# Tuning a nanobody against a peptidase inhibitor family I36 protein

The target is a peptidase inhibitor family I36 protein from Pseudonocardiaceae.

Target sequence, possibly a single domain: MRKNVMRALTAAGTAIAAIGLSMTPADAATGWDRCPNTYFCLFSGANGQGTIAYFHVGSPNLAGQGIDNAATSFWNRTVDNAFSLCDGYNGLEPHLTSVFFGAKGNLDPSVDNRASSVVQGPFNCHY

Starting nanobody, numbered sequentially along the chain: QVQLQESGGGLVQAGGSLRLSCAASGTISSSYSVGWYRQAPGKERELVAGIFIRNFIYYADSVKGRFTISRDNAKNTVYLQMNSLKPEDTAVYYCAVAENPWVVSEKDFKYWGQGTQVTVSS

Co-folded model of the target and the binder:
Amino acid sequence: MRKNVMRALTAAGTAIAAIGLSMTPADAATGWDRCPNTYFCLFSGANGQGTIAYFHVGSPNLAGQGIDNAATSFWNRTVDNAFSLCDGYNGLEPHLTSVFFGAKGNLDPSVDNRASSVVQGPFNCHY
Amino acid sequence: QVQLQESGGGLVQAGGSLRLSCAASGTISSSYSVGWYRQAPGKERELVAGIFIRNFIYYADSVKGRFTISRDNAKNTVYLQMNSLKPEDTAVYYCAVAENPWVVSEKDFKYWGQGTQVTVSS
């Protein structure tokens, strides 16, 4: 876990990423295209639909991005990072899935609408 | 279609060592993820060690520094060297192979061995 690493990410679903890329209207980009290059993105709907949240290193509490227990699809646009989706806050177990660089798609139904935190690294959920 | 067979389990005193082997009947692509899971009675199966995309090696915190996973692609075999064994390591150990290198959960491991019992006496 890197609590300190989330400094730029704490408000990822808030103005931070929108300011950094796009106070250009998110409405001009729809679906998947809202995911900024080099970021890991979660979406509350299938196929890149719904509320987006995006991260460089993760989030200890997805409620801060309005997507707690709601993530349904993903796109990892980072070049060499992987992320753990964790069922608990602050990277707490259970481990739901790992999403490696380049991966894009829908979460398996068994882990859909469950993630409460995101941790950098493919298997970094904690007890 | 890959069939997996574990061997090397058994009874060992605490502090001892065992080496588990997992022989595959078919070729395991170097891009496939390989892992060792274990399940103690009444507990959920847990990933103990794995070799994933781009040779990322994972160990559960409970075994870091004591267990070493390796693979020999020429022999289609995966190994788990287990040192400094503790009674808490007592479980059935399973070898598993996943074809999906990009998104990995337990359900992505399509091929499983029958398991080998490891019992660590105190």

All structures and binding effects here are computed predictions rather than measurements.

Round 1. Once the binder's CDR2 loop carries Tyr58 to Ile, it is predicted to bind far more loosely. The tyrosine rests against target Phe123, whereas the isoleucine variant cannot be placed reliably on the target. A short, branched side chain may be a poor substitute for one aromatic ring meeting another. The starting design remains the incumbent, the best so far.

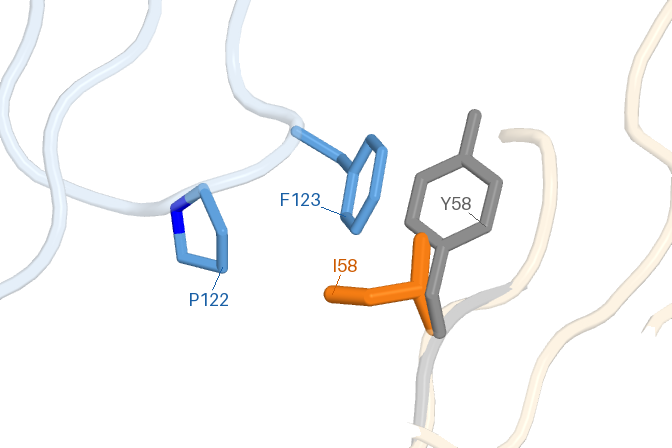
Tyr58 to Ile, overlaid on the earlier pose, with the old side chain gray, the new one orange and target Pro122 and Phe123 blue. In every panel, a dashed line is a polar contact in that particular model; the text goes by what most predictions agree on, which may be fewer bonds.

Round 2. Relative to the incumbent, Asn100 to Thr in CDR3 is predicted to favor complex formation. Neither side chain keeps steady contact with the target. Elsewhere, binder Tyr58 gains packing against target Pro122 and a hydrogen bond to the Phe123 backbone, while binder Lys107 stops packing against target Ser110. The benefit is probably indirect, perhaps through the shape of the loop. Thr100 is carried forward.

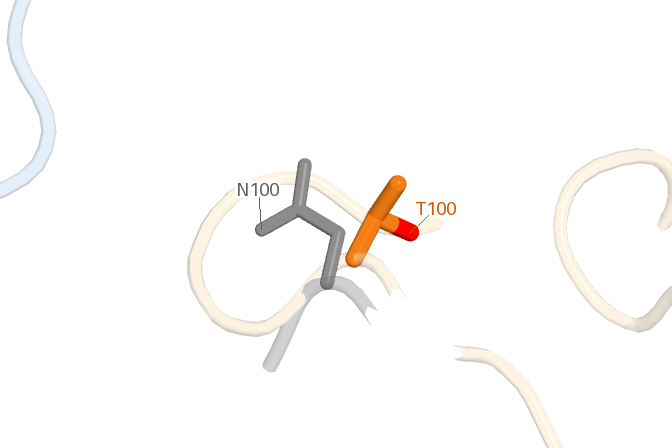
Asn100 to Thr, with no target residue near enough to show.

Round 3. If you change Phe56 to Tyr in CDR2, predicted binding goes up. The ring keeps its contacts with target Phe100, Phe101 and Pro122 and now reaches Ala82 as well, although binder Val104 loses a hydrogen bond to target Ser98. The hydroxyl seems to extend the side chain's reach without disturbing its aromatic packing. Tyr56 joins the incumbent.

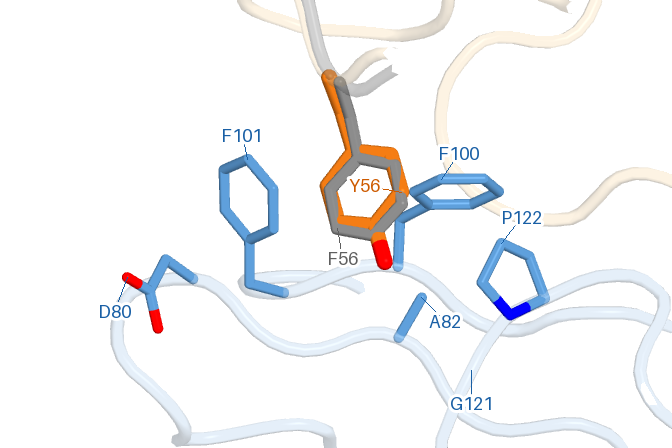
Phe56 to Tyr among target Ala82, Phe100, Phe101 and Pro122.

Round 4. In terms of predicted binding, combining Ser33 to Ala in CDR1 with Trp102 to Gln and Val104 to Arg in CDR3 is an improvement. Position 33 has no lasting target contact before or after. Gln102 stays against target Ala103 and trades the tryptophan's main-chain hydrogen bond with Phe100 for a bond to the Phe101 backbone.

Where Val104 leaned on target Phe100 and Phe123, Arg104 lies against Phe74, hydrogen-bonds to the Asn106 backbone and forms a salt bridge with Asp108. Its main chain still pairs with that of target Ser98 and adds bonds to the His95 and Ser98 side chains. Binder Val103 and Ser105 lose some packing. Arginine's long stem and positive tip look well suited to an aromatic patch near an acid, but this round cannot apportion the credit. All three replacements are kept.

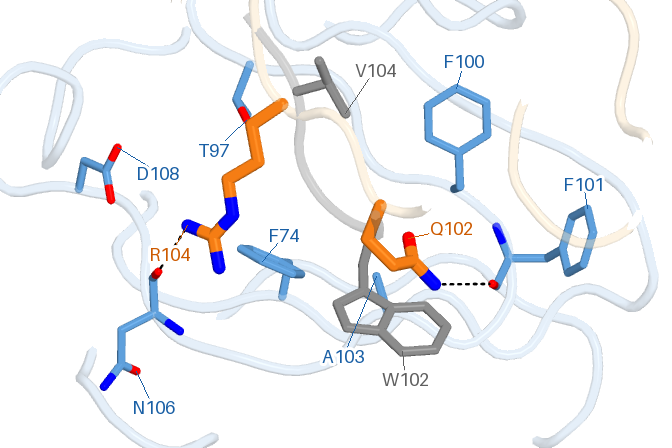
Val104 to Arg and Trp102 to Gln, with target Phe74, Phe101, Ala103, Asn106 and Asp108.

Round 5. With Tyr56 to Phe, Gln102 to Gly and Arg104 to Val, the binder is expected to rank far below the incumbent. Phe56 lacks the tyrosine's contacts with target Ala82 and Phe101. Gly102 bonds to the target backbone at Phe100 instead of Phe101 and no longer touches Ala103. Val104 keeps the main-chain pairing with target Ser98 but gives up Phe74, Asn106 and the Asp108 salt bridge. Any of these losses could contribute, and the set is discarded.

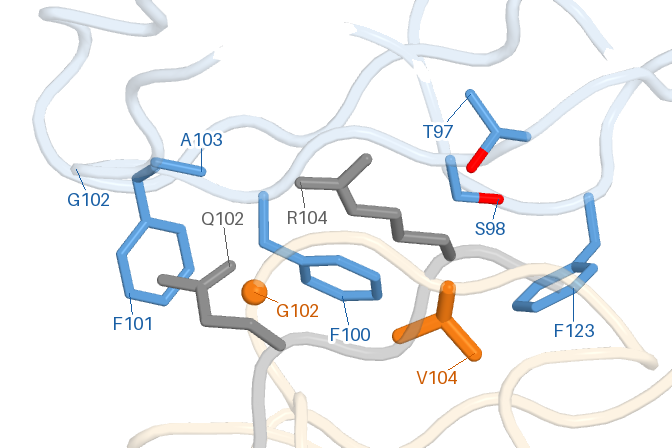
Arg104 to Val and Gln102 to Gly, with target Ser98, Phe100, Phe101, Ala103 and Phe123.

Round 6. For Arg54 to Ser in CDR2, the computed effect on binding is strongly unfavorable. Arg54 lies against target Phe101, and the serine variant has no dependable binding position. The arginine makes no salt bridge here, so its value probably lies in covering the ring, which serine is too short to do. Arg54 stays.

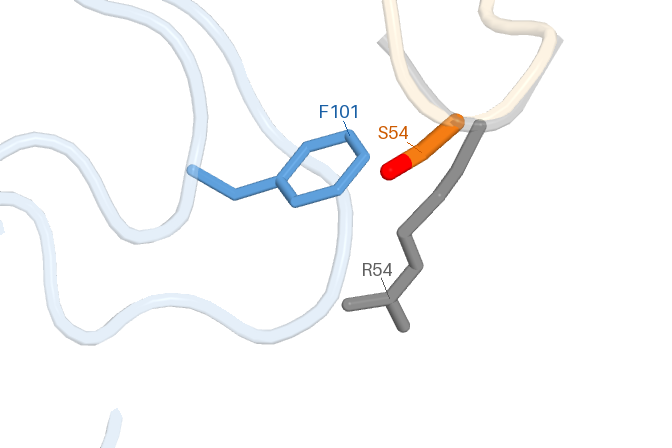
Arg54 to Ser beside target Phe101, overlaid on the earlier pose.

Round 7. Once Ile53 to Trp and Tyr56 to Leu in CDR2 are combined with Arg104 to Tyr, modelled binding is much looser. Trp53 loses the isoleucine's hold on target Phe100 and Phe101, Leu56 retains only Phe101, and Tyr104 keeps only the main-chain pairing with Ser98. The whole binder shifts, and new contacts, including a hydrogen bond from its Asp61 to target Gln120, apparently fail to compensate. The incumbent stands.

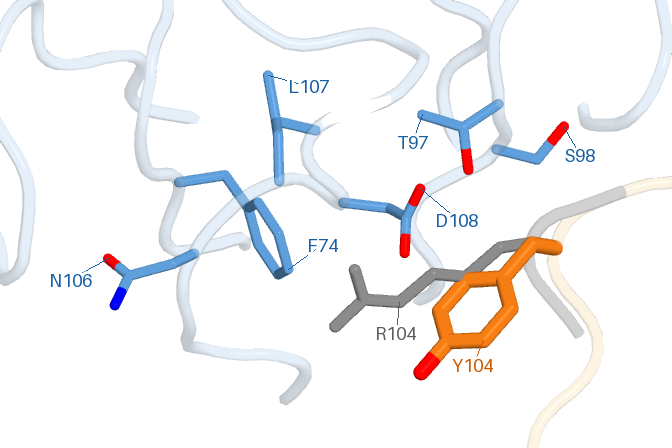
Arg104 to Tyr, with target Phe74, Ser98, Asn106 and Asp108.

Round 8. Relative to the incumbent, Arg104 to Tyr alone is predicted to strongly disfavor complex formation. The arginine's network around target Phe74, Asn106 and Asp108 gives way to an uncertain placement, so this replacement could by itself account for the previous result. Tyrosine cannot form the salt bridge, but neither could valine, which did support a defined complex. The rigid ring may therefore also fit badly. Arg104 is retained.

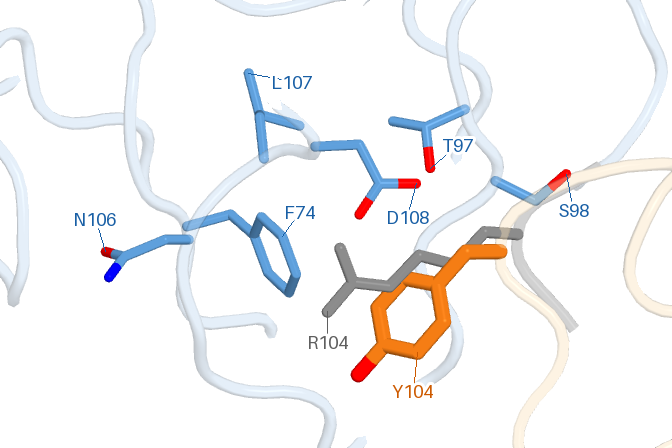
Arg104 to Tyr, superimposed on the earlier pose near target Phe74, Asn106 and Asp108.

Round 9. If you change Phe52 to Leu in CDR2, predicted binding drops sharply. Phe52 touches both target Phe100 and Phe123, while the leucine variant yields no trustworthy arrangement. Leucine is hydrophobic too, which suggests that this spot needs the size or flat face of a ring. Phe52 stays.

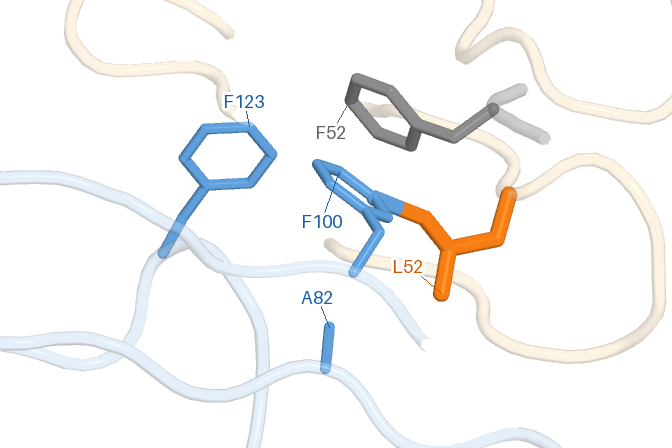
Phe52 to Leu near target Ala82, Phe100 and Phe123.

Round 10. In terms of computed binding, Tyr58 to Leu is a large step backward. The tyrosine fits against target Pro122 and Phe123 and hydrogen-bonds to the latter's backbone. With leucine, which has neither ring nor hydroxyl, the binder's position becomes unclear. This echoes isoleucine in round 1 and implies that hydrophobicity alone is not enough. Tyr58 is kept.

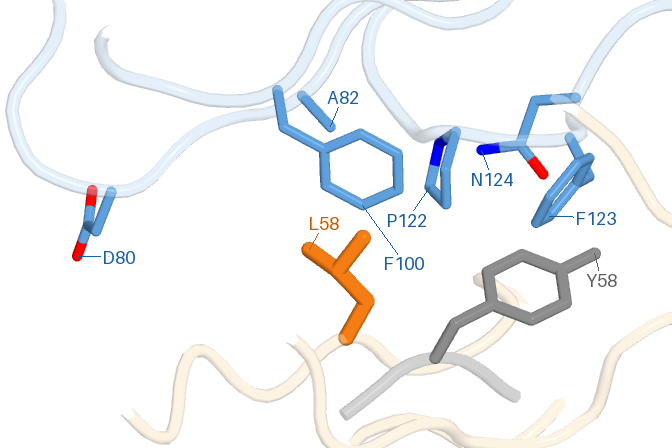
Tyr58 to Leu, with target Ala82, Phe100, Pro122 and Phe123.

Round 11. With Tyr58 to Met in CDR2, plus Val103 to Ile and Arg104 to Ser in CDR3, the design is predicted to rank far below the incumbent. Met58 holds on to target Phe123 but loses the hydrogen bond and the Pro122 contact. The binder shifts, and Ile103, where valine only grazed the target, takes over the main-chain pairing with Ser98 and meets Phe100. Ser104 is left with a hydrogen bond to target Thr97. CDR3 appears to have slipped along the target strand, and none of the replacements is kept.

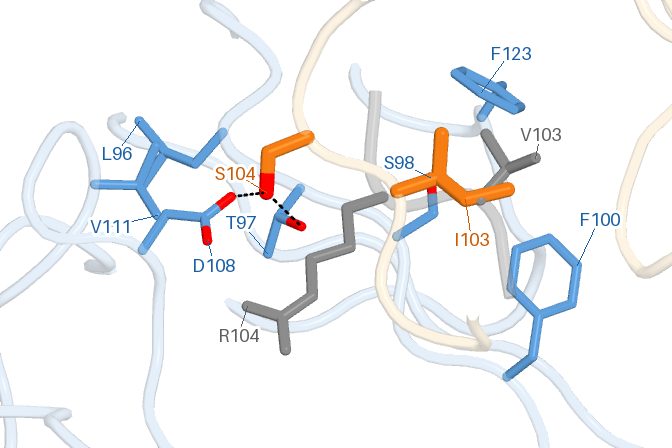
Arg104 to Ser and Val103 to Ile, with target Thr97, Ser98, Phe100 and Asp108.

Round 12. For Phe52 to Tyr, the predicted effect on binding is strongly unfavorable. The ring still meets target Phe100 and Phe123 and even adds Pro122, so the contacts do not explain the result. One possibility is that the hydroxyl, helpful at position 56, is costly to bury here. The incumbent keeps Phe52.

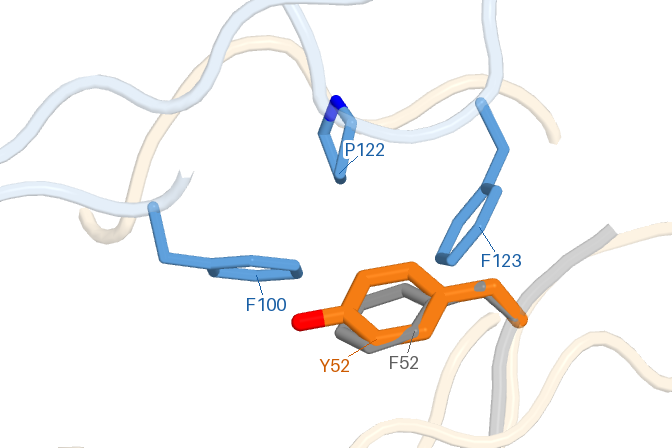
Phe52 to Tyr beside target Phe100, Pro122 and Phe123, with the old binder overlaid on the new pose.

Round 13. Once CDR2 carries Ile53 to Phe, Arg54 to Tyr and Tyr56 to Thr, the binder is expected to hold the target far more loosely. The outgoing residues all touch target Phe101, and the variant has no reliable placement from which to read new contacts. Disrupted packing around that ring is a plausible cause, though no single replacement can be blamed. The set is dropped.

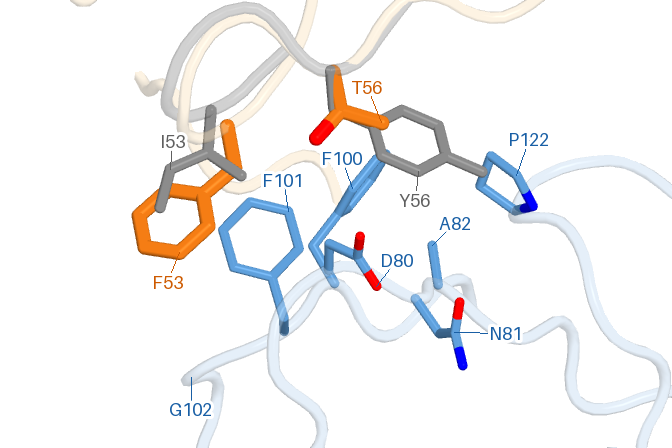
Tyr56 to Thr and Ile53 to Phe, overlaid on the earlier pose near target Ala82, Phe100, Phe101 and Pro122.

Round 14. Relative to the incumbent, Ser105 to Phe in CDR3 is predicted to disfavor complex formation by a wide margin. The serine only brushes target His95 and Phe123, yet with phenylalanine no convincing complex emerges. A bulky ring may crowd the interface or distort the loop next to binder Arg104. Ser105 remains.

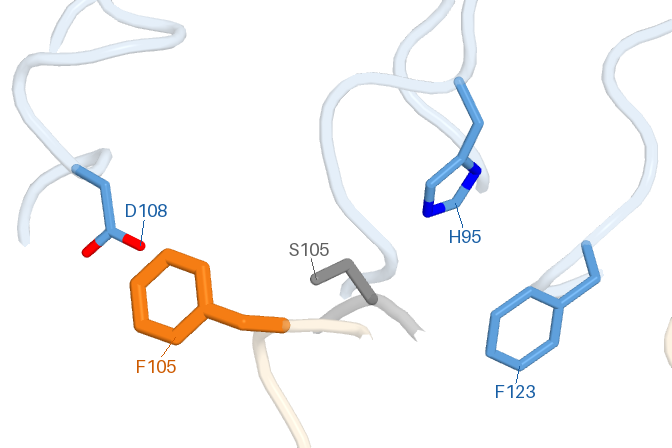
Ser105 to Phe, superimposed on the earlier pose with target His95, Asp108 and Phe123.

Round 15. If you change Gln102 to Ile in CDR3, computed binding goes down. Glutamine hydrogen-bonds to the backbone of target Phe101 and rests on Ala103, whereas isoleucine makes no persistent contact. Its shorter, nonpolar side chain cannot supply that bond, which likely contributes to the decline. Gln102 stays.

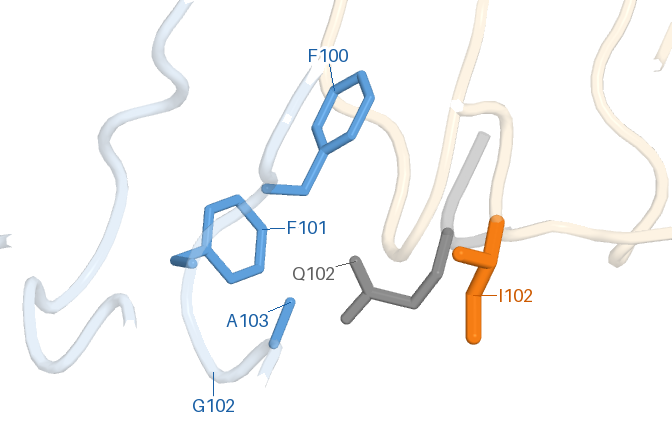
Gln102 to Ile near target Phe100, Phe101, Gly102 and Ala103.

The best design overall is the one from round 4, carrying Ser33 to Ala, Phe56 to Tyr, Asn100 to Thr, Trp102 to Gln and Val104 to Arg. It is predicted to bind far better than the starting nanobody, and its interface is modelled with confidence.

Final sequence: QVQLQESGGGLVQAGGSLRLSCAASGTISSSYAVGWYRQAPGKERELVAGIFIRNYIYYADSVKGRFTISRDNAKNTVYLQMNSLKPEDTAVYYCAVAETPQVRSEKDFKYWGQGTQVTVSS

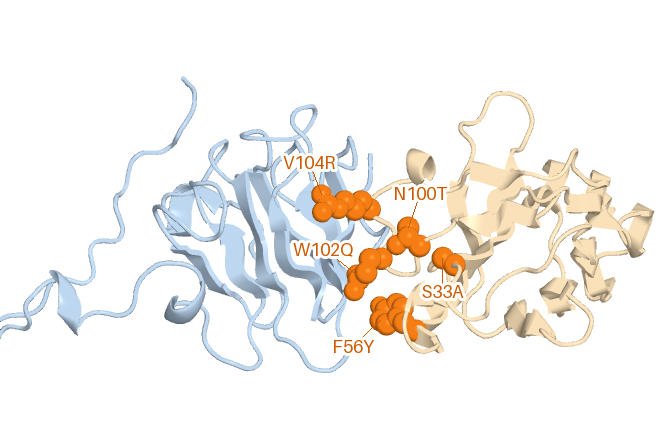
The final complex, with the target pale blue, the binder pale orange and the side chains that differ from the start as orange spheres.

The predictions favor a binder that covers the target's hydrophobic patch of Phe100, Phe101, Pro122 and Phe123. CDR2 does most of this, helped by framework Leu47. It fares best with phenylalanine at 52, a long arginine at 54 and tyrosines at 56 and 58, the last also bonding to the target backbone. Binder Ile53 fits the same patch, though it is never varied alone.

In CDR3, the predictions favor threonine at 100, a hydrogen-bonding glutamine at 102 and arginine at 104, which pairs with the target strand at Ser98 while reaching past Phe74 to Asp108. They argue against aliphatic substitutes for the binder's rings at 52 and 58, a hydroxyl at 52, a short side chain at 54, isoleucine at 102 and bulky aromatics at 104 or 105.